The starting design is a helical minibinder of 90 residues, set against an Imm50 family immunity protein from Sphingobacterium. All structures and outcomes here are computed, and none has been confirmed by experiment.

Target: MLLLNIENRDIIKGIYKEKEPRLEDLTLREVSIITGLDVRLIVKFDTRDLPESLPIKWRVRNVNCVQFVVECVDVKLKIVDIIDECQHIKLEIHKEIDSKTVVFRDVFEKVVLALEVKWIYVRSIVGYTDSYEL

Starting binder: NVREQYDAFEEIVDLIDKLRDGDIDEEELLEAIREIAKDDEDANAAKDRIKYLLKKMRDRPALRREVIRRAFEFVRQEIELLDFILEFQQ

Modelled complex:
């Protein structure tokens, strides 16, 4: 569950309040690998799972999708098998002793991205309006 | 409490400025952050991330500029998100 595994939990609580965003039907939009002091991974994914109370700015725009930008810190890449469309992706996060295992699976339970990370931070939560089906 | 977190992270930016300028060392920085964070879970997590970054320049002093830049980037991103939440709740 995202709230149990991220470091800046109040960000999600501030938007979703008592609700947790579901991680079982996402669209994976972008994966960026950043090297340097350590390996970091920036992951962008969309959900149609909205907060129960939308702010006025989102309501007037008819926001129907939320994009998360998540930063994984101190990453060890295990599997990268992203071949085609990454719709209907399930994100699983499992806490280990000193790290977390992050797994993205498609509808056939095939792992498209798997990594071991030390910390997970939410960097952005943006509401937008998608006029196409999701 | 979101406002209190925002204020805490703004203080942490000021402390990182002092570290960059040489006015305090890394032990002084971490101690000051600890006092600001108290029992706030997000602030204590931020302290741990900053400690991790500072360890890298302790091992390799040539990385000082990059470590300080990364620490600023991290804390400013937290402030931007908290500011967004404060606006979101209005």
């Amino acid at each position: 569950m995202l709230l149990l595994n991220i470091e800046n939990r109040d960000i999600i609580k501030g938007i979703y309040k008592e609700k947790e965003p579901r991680l079982e039907d996402l669209t994976l939009r972008e994966v960026s690998i950043i090297t340097g002091l350590d390996v970091r991974l920036i992951v962008k994914f969309d959900t149609r799972d909205l907060p129960e109370s939308l702010p006025i700015k989102w309501r007037v725009r008819n926001v129907n999708c939320v994009q998360f930008v998540v930063e994984c810190v101190d990453v060890k890449l295990k599997i990268v098998d992203i071949i085609d469309e990454c719709q209907h992706i399930k994100l699983e996060i499992h806490k280990e002793i000193d790290s977390k295992t992050v797994v993205f699976r498609d509808v056939f339970e095939k792992v498209v991205l798997a990594l071991e990370v030390k910390w997970i931070y939410v960097r952005s939560i943006v509401g937008y309006t998608d006029s196409y089906e999701l | 409490n979101v406002r209190e977190q925002y204020d805490a992270f703004e203080e942490i930016v000021d402390l990182i400025d002092k570290l960059r300028d040489g006015d305090i060392d890394e032990e002084e920085l971490l101690e000051a952050i600890r006092e600001i964070a108290k029992d706030d879970e997000d602030a204590n997590a931020a302290k741990d991330r900053i400690k991790y970054l500072l360890k890298k320049m302790r091992d390799r002093p040539a990385l000082r500029r990059e470590v300080i830049r990364r620490a600023f980037e991290f804390v400013r991103q937290e402030i931007e998100l908290l500011d967004f939440i404060l606006e979101f709740q209005q």

Binder helices 3 and 4 make most of the contact. On helix 3, R49 and Y52 lie against the target's strand surface around V73 and W119. Helix 4 runs from the target's L37 loop, past its Y121 and R123, to a nonpolar patch at its I11 and I15. Each step changes the incumbent, the best design so far.

Carrying Q5K/E66Q, the binder is predicted to match the incumbent, which stays. On helix 1, K5 replaces a hydrogen bond to target D10 with a salt bridge, while Q66 on helix 4 still touches target L37. The new charge pair brings no evident gain.

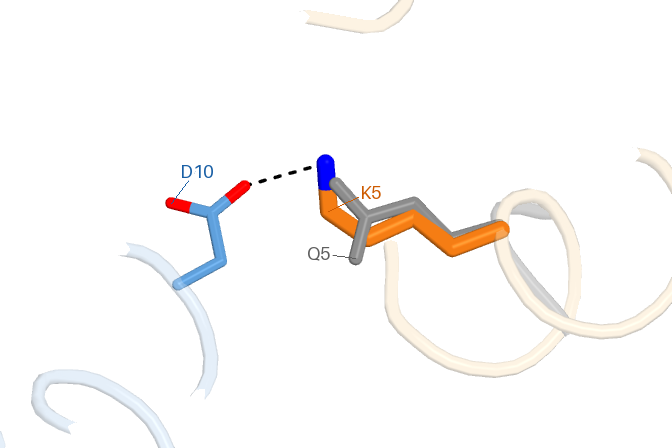
Q5K beside target D10, with the old side chain gray, the new one orange and target residues blue. In every panel, a dashed line is a polar contact in that particular model; the text counts only contacts that most of the models share.

The R49D/Q89S variant is judged far worse in predicted binding, and the model cannot place it reliably. R49 pairs with target E71 and covers target V73, W119 and Y121, whereas Q89 only grazes the target. A short, acidic aspartate plausibly loses that cover and repels target E71, though neither change is tested alone.

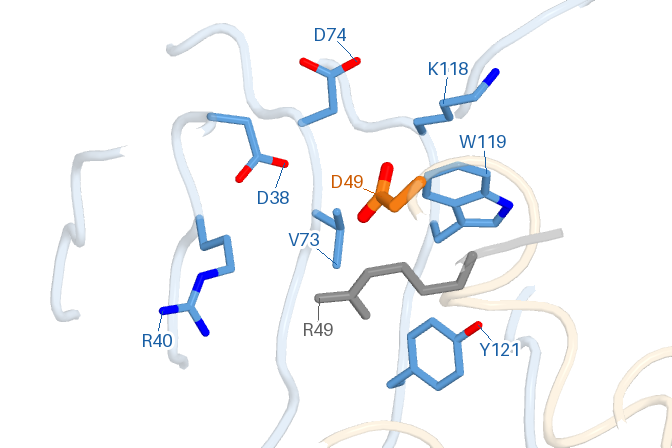
R49D laid onto the earlier pose, near target V73, W119 and Y121.

The Q5H/E66M variant looks neither better nor worse in the model and is set aside. H5 keeps the hydrogen bond to target D10 and M66 stays against target L37, although binder D42 loses hold of target D10. Both changed positions appear tolerant.

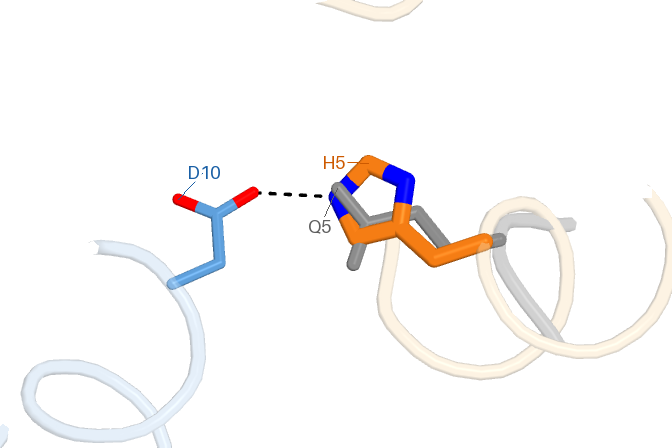
Q5H beside target D10.

With K56D/F74N, predicted binding comes out far weaker, and the pose becomes uncertain. K56 on helix 3 donates a hydrogen bond to the backbone of target L37, which aspartate cannot do, and F74 on helix 4 offers target Y121 a ring that asparagine lacks. Either loss could be responsible.

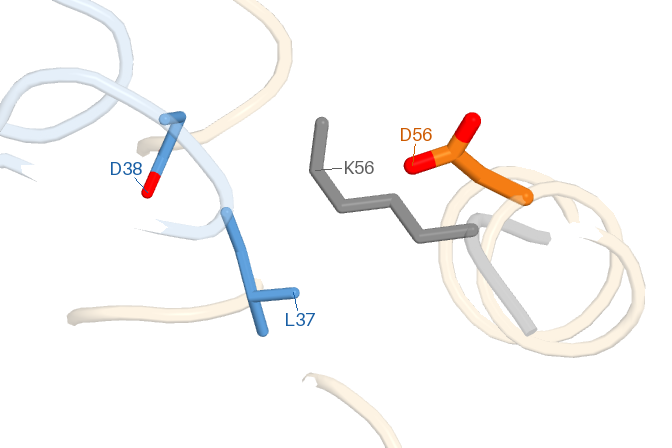
K56D laid onto the earlier pose, near target L37 and D38.

It seems that L63V is inconsequential for predicted binding, so leucine stays. The shorter valine on helix 4 still reaches target L37, which probably needs only a modest nonpolar neighbor here.

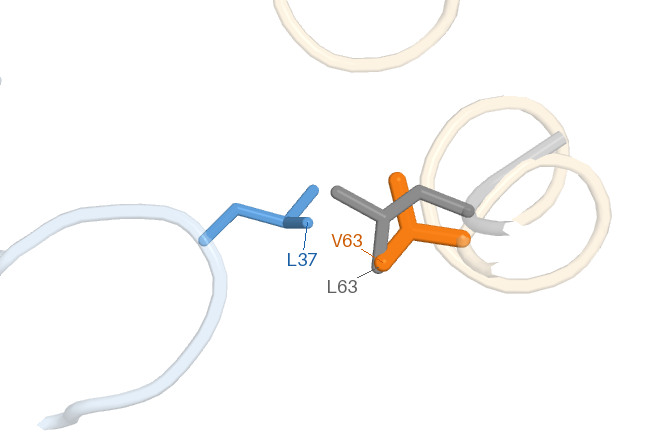
L63V beside target L37.

If Q77P is introduced, binding is expected to weaken greatly, and no dependable pose emerges. Q77 rests against target R123 from the middle of helix 4. Proline lacks the backbone NH that a helix needs, so it probably distorts the helix as well as removing that contact.

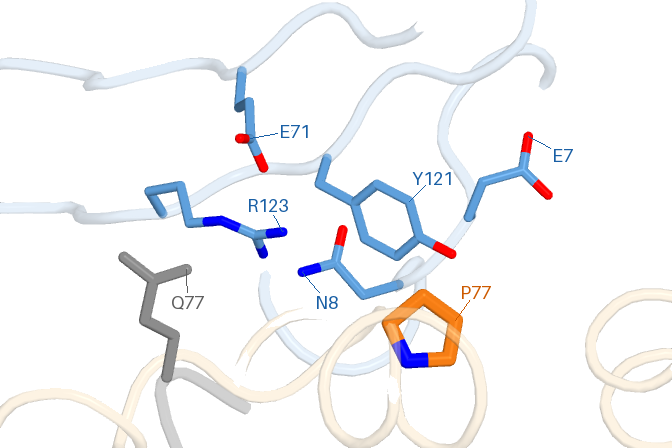
Q77P laid onto the earlier pose, near target Y121 and R123.

Carrying D48T/I85H, the binder is predicted to interact more weakly, and its placement is unclear. D48 on helix 3 merely brushes target W119, but I85 on helix 4 fits against target I11 and G14. A polar ring may suit that nonpolar patch poorly, although the threonine could also contribute.

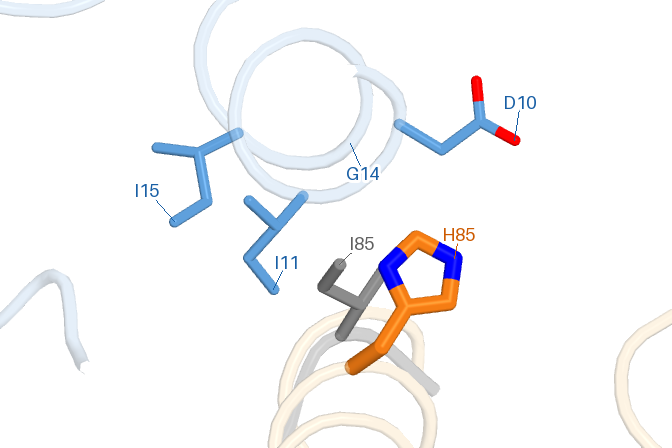
I85H near target I11, G14 and I15.

The Y52K/L82Y variant is judged far worse in predicted binding, with no trustworthy pose. Y52 lies against target K118 and W119 and hydrogen-bonds to target D74; lysine removes the ring and brings a positive charge near target K118. On helix 4, tyrosine may also be too bulky where L82 meets target I11.

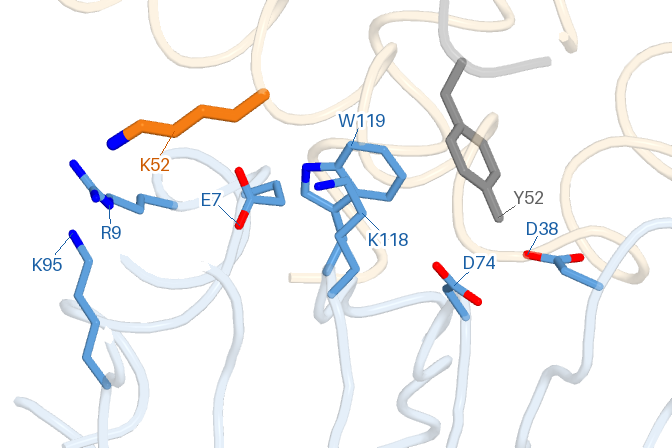
Y52K laid onto the earlier pose, near target D74, K118 and W119.

The Y52M/E66W variant looks like a far worse binder in the model, which again finds no settled arrangement. Methionine is nonpolar but offers target W119 no flat face. A second failure without the ring hints that it matters, though the large tryptophan beside target L37 clouds the inference.

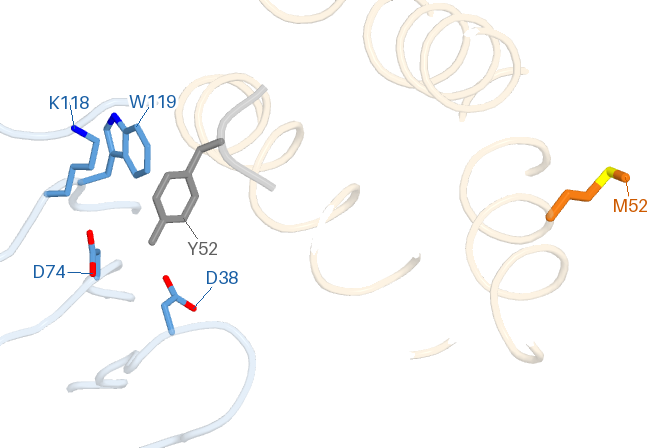
Y52M laid onto the earlier pose, near target D74, K118 and W119.

With D42Q/Y52F, predicted binding comes out far stronger, and this variant becomes the incumbent. On helix 3, Q42 keeps contact with target N8 and removes a negative charge from beside target D10, while giving up a hydrogen bond to that residue's backbone. F52 loses the hydrogen bond to target D74 but keeps the ring against target W119 and also reaches target D38. Relieved repulsion and better ring contact are both plausible, and their shares cannot be separated.

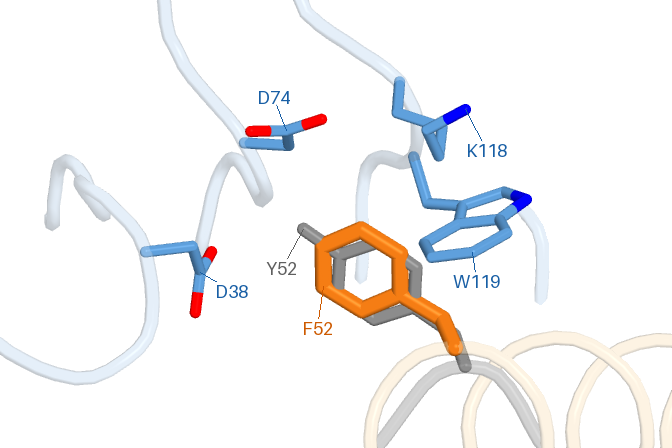
Y52F among target D38, D74, K118 and W119.

It seems that L81W/L82I is strongly unfavorable to predicted binding. L81 on helix 4 sits between target I11 and R123; tryptophan leaves the arginine and spreads to target I15, S124 and I125. I82 loses steady contact, and binder E78 comes off target N8, suggesting that the helix has been nudged out of place.

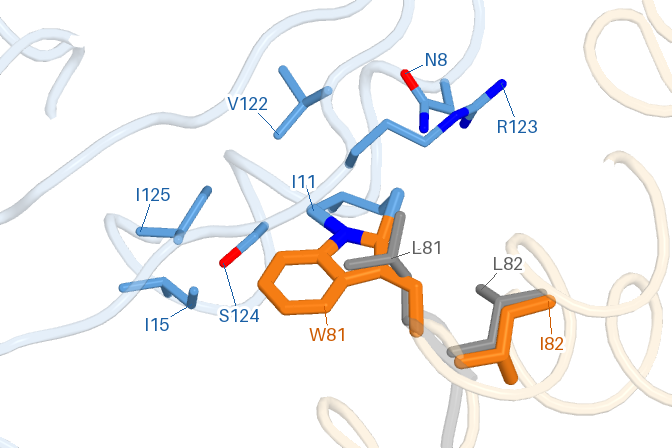
L81W and L82I near target I11, I15, R123 and I125.

If Q42M/L81F is introduced, binding is expected to weaken greatly. M42 adds contact with target I11, and F81 adds target V122 and S124, yet binder L82 parts from target I11. As in the previous step, a ring at 81 touches more of the target while perhaps crowding its neighbors.

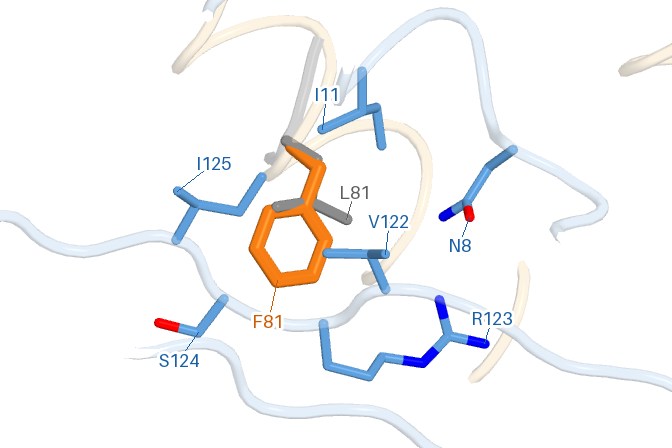
L81F near target I11, V122, R123 and S124.

Carrying R49Y/Q89N, the binder is predicted to interact more strongly, and both changes enter the incumbent. Y49 gives up the salt bridge with target E71 and the contact with target Y121, but still covers target V73 and W119 and puts no positive charge near target R40. At the end of helix 4, N89 hydrogen-bonds to target K17 and the backbone of target G14, which glutamine hardly reached. Either change may account for the gain, but the salt bridge is evidently dispensable.

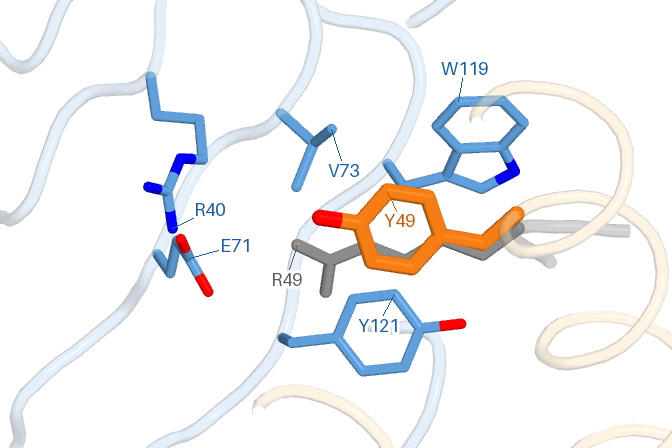
R49Y among target R40, E71, V73, W119 and Y121.

The L82M variant is judged equivalent in predicted binding and is not kept. Methionine only skims target I11, while binder F84 gains contact with target I125, which may offset the loss.

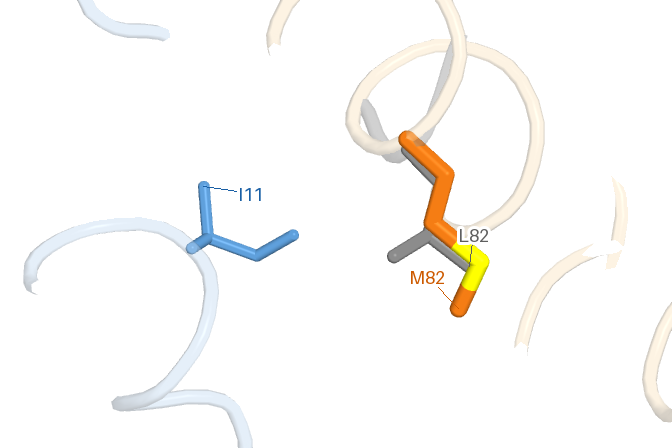
L82M beside target I11.

The L81F variant looks like a far worse binder in the model. The ring reaches target V122 through I125, and farther along the helix binder R70 switches its salt bridge from target D38 to target E71, approaching the like charge of target R123. This isolated change shows that phenylalanine at 81 is itself costly, probably because the site has room only for something nearer leucine's size.

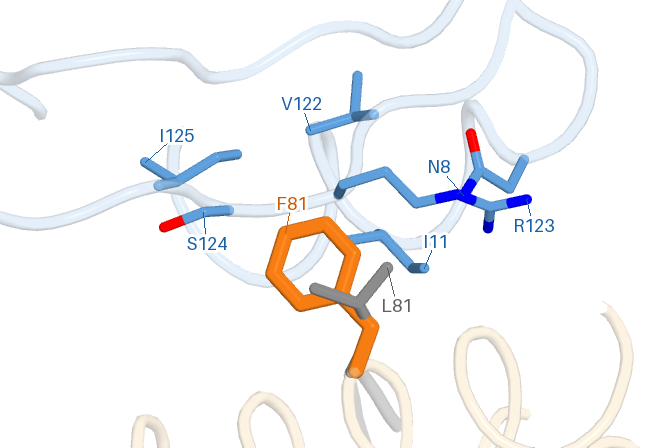
L81F near target I11 and V122 through I125.

With I85V, predicted binding comes out stronger, and valine joins the incumbent. It keeps isoleucine's contacts with target I11, G14 and I15, and binder F88 now reaches target P51. Losing a methyl group may let the helix settle closer, a reading consistent with the poor result of the variant carrying the bulkier histidine.

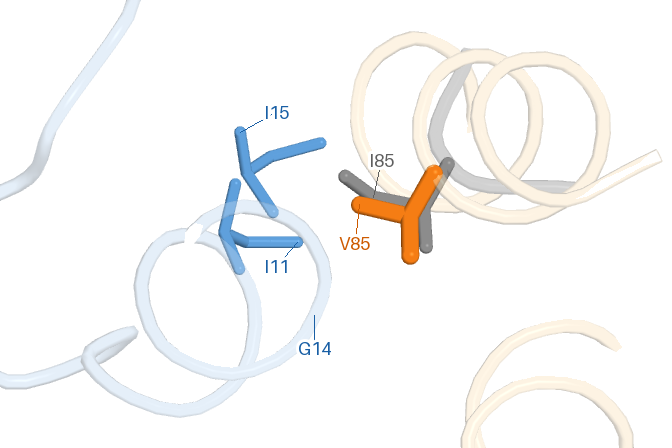
I85V against target I11, G14 and I15.

It seems that F74V is inconsequential for predicted binding, and the incumbent stands. Valine leaves target Y121 and scarcely meets target R123, so the ring appears optional. Binder R70 again switches to target E71, which suggests that this switch alone does not explain the cost of L81F.

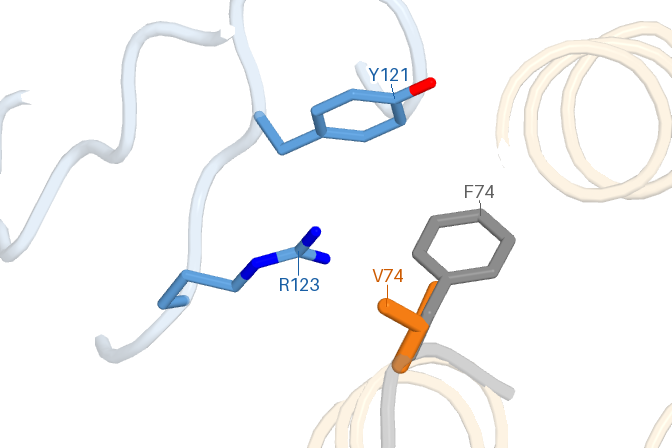
F74V near target Y121 and R123.

If L53F is introduced, binding is expected to weaken greatly. L53 on helix 3 only brushes target L37, whereas phenylalanine presses against target L37 and V73. These added contacts do not explain the loss, though crowding is possible.

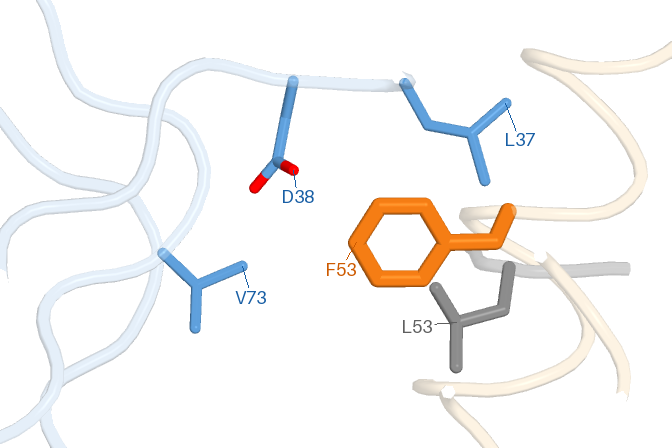
L53F near target L37, D38 and V73.

Carrying F88V, the binder is predicted to match the incumbent, so phenylalanine stays. Near the end of helix 4, valine retains target P55 but loses target I15, P51 and W58. That broad contact apparently contributes less than its extent suggests.

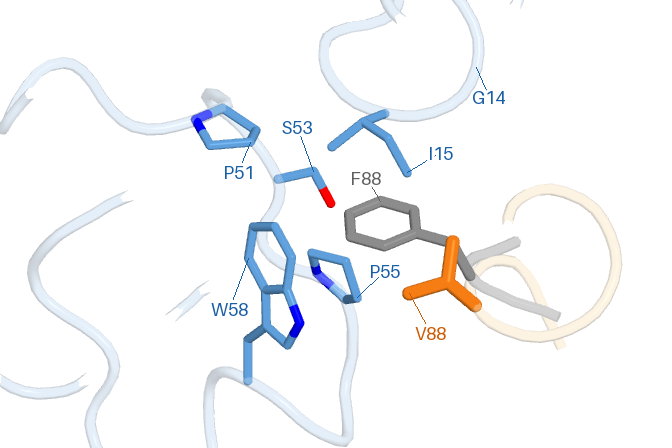
F88V near target I15, P51, P55 and W58.

The best design carries D42Q/R49Y/Y52F/I85V/Q89N. Its modelled interface is confident, and its predicted binding is far better than that of the start.

Final binder: NVREQYDAFEEIVDLIDKLRDGDIDEEELLEAIREIAKDDEQANAAKDYIKFLLKKMRDRPALRREVIRRAFEFVRQEIELLDFVLEFNQ

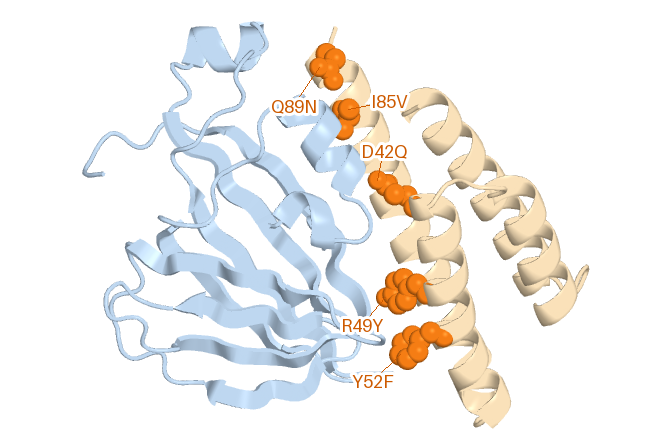
The final complex, with the target pale blue, the binder pale orange and the side chains that differ from the start as orange spheres.

The predictions favor a binder with aromatic rings at 49 and 52, facing target V73 and W119, and moderate aliphatic side chains, leucine at 81 and valine at 85, facing target I11 and its neighbors. They also favor neutral glutamine at 42 near target D10 and asparagine at 89 near target G14 and K17, although these two and the two rings earned their places only in paired changes. K56 is worth retaining for its hydrogen bond to the target's L37 backbone, on similarly indirect evidence. Binder positions 5, 63, 66, 74, 82 and 88 each accept some substitution.

The predictions most clearly disfavor rings at 53 and 81 and proline at 77. Aspartate at 49 or 56, loss of the ring at 52 and histidine at 85 are suspect as well. On this surface, the models reward side chains that fit the available space more reliably than those that touch more of the target.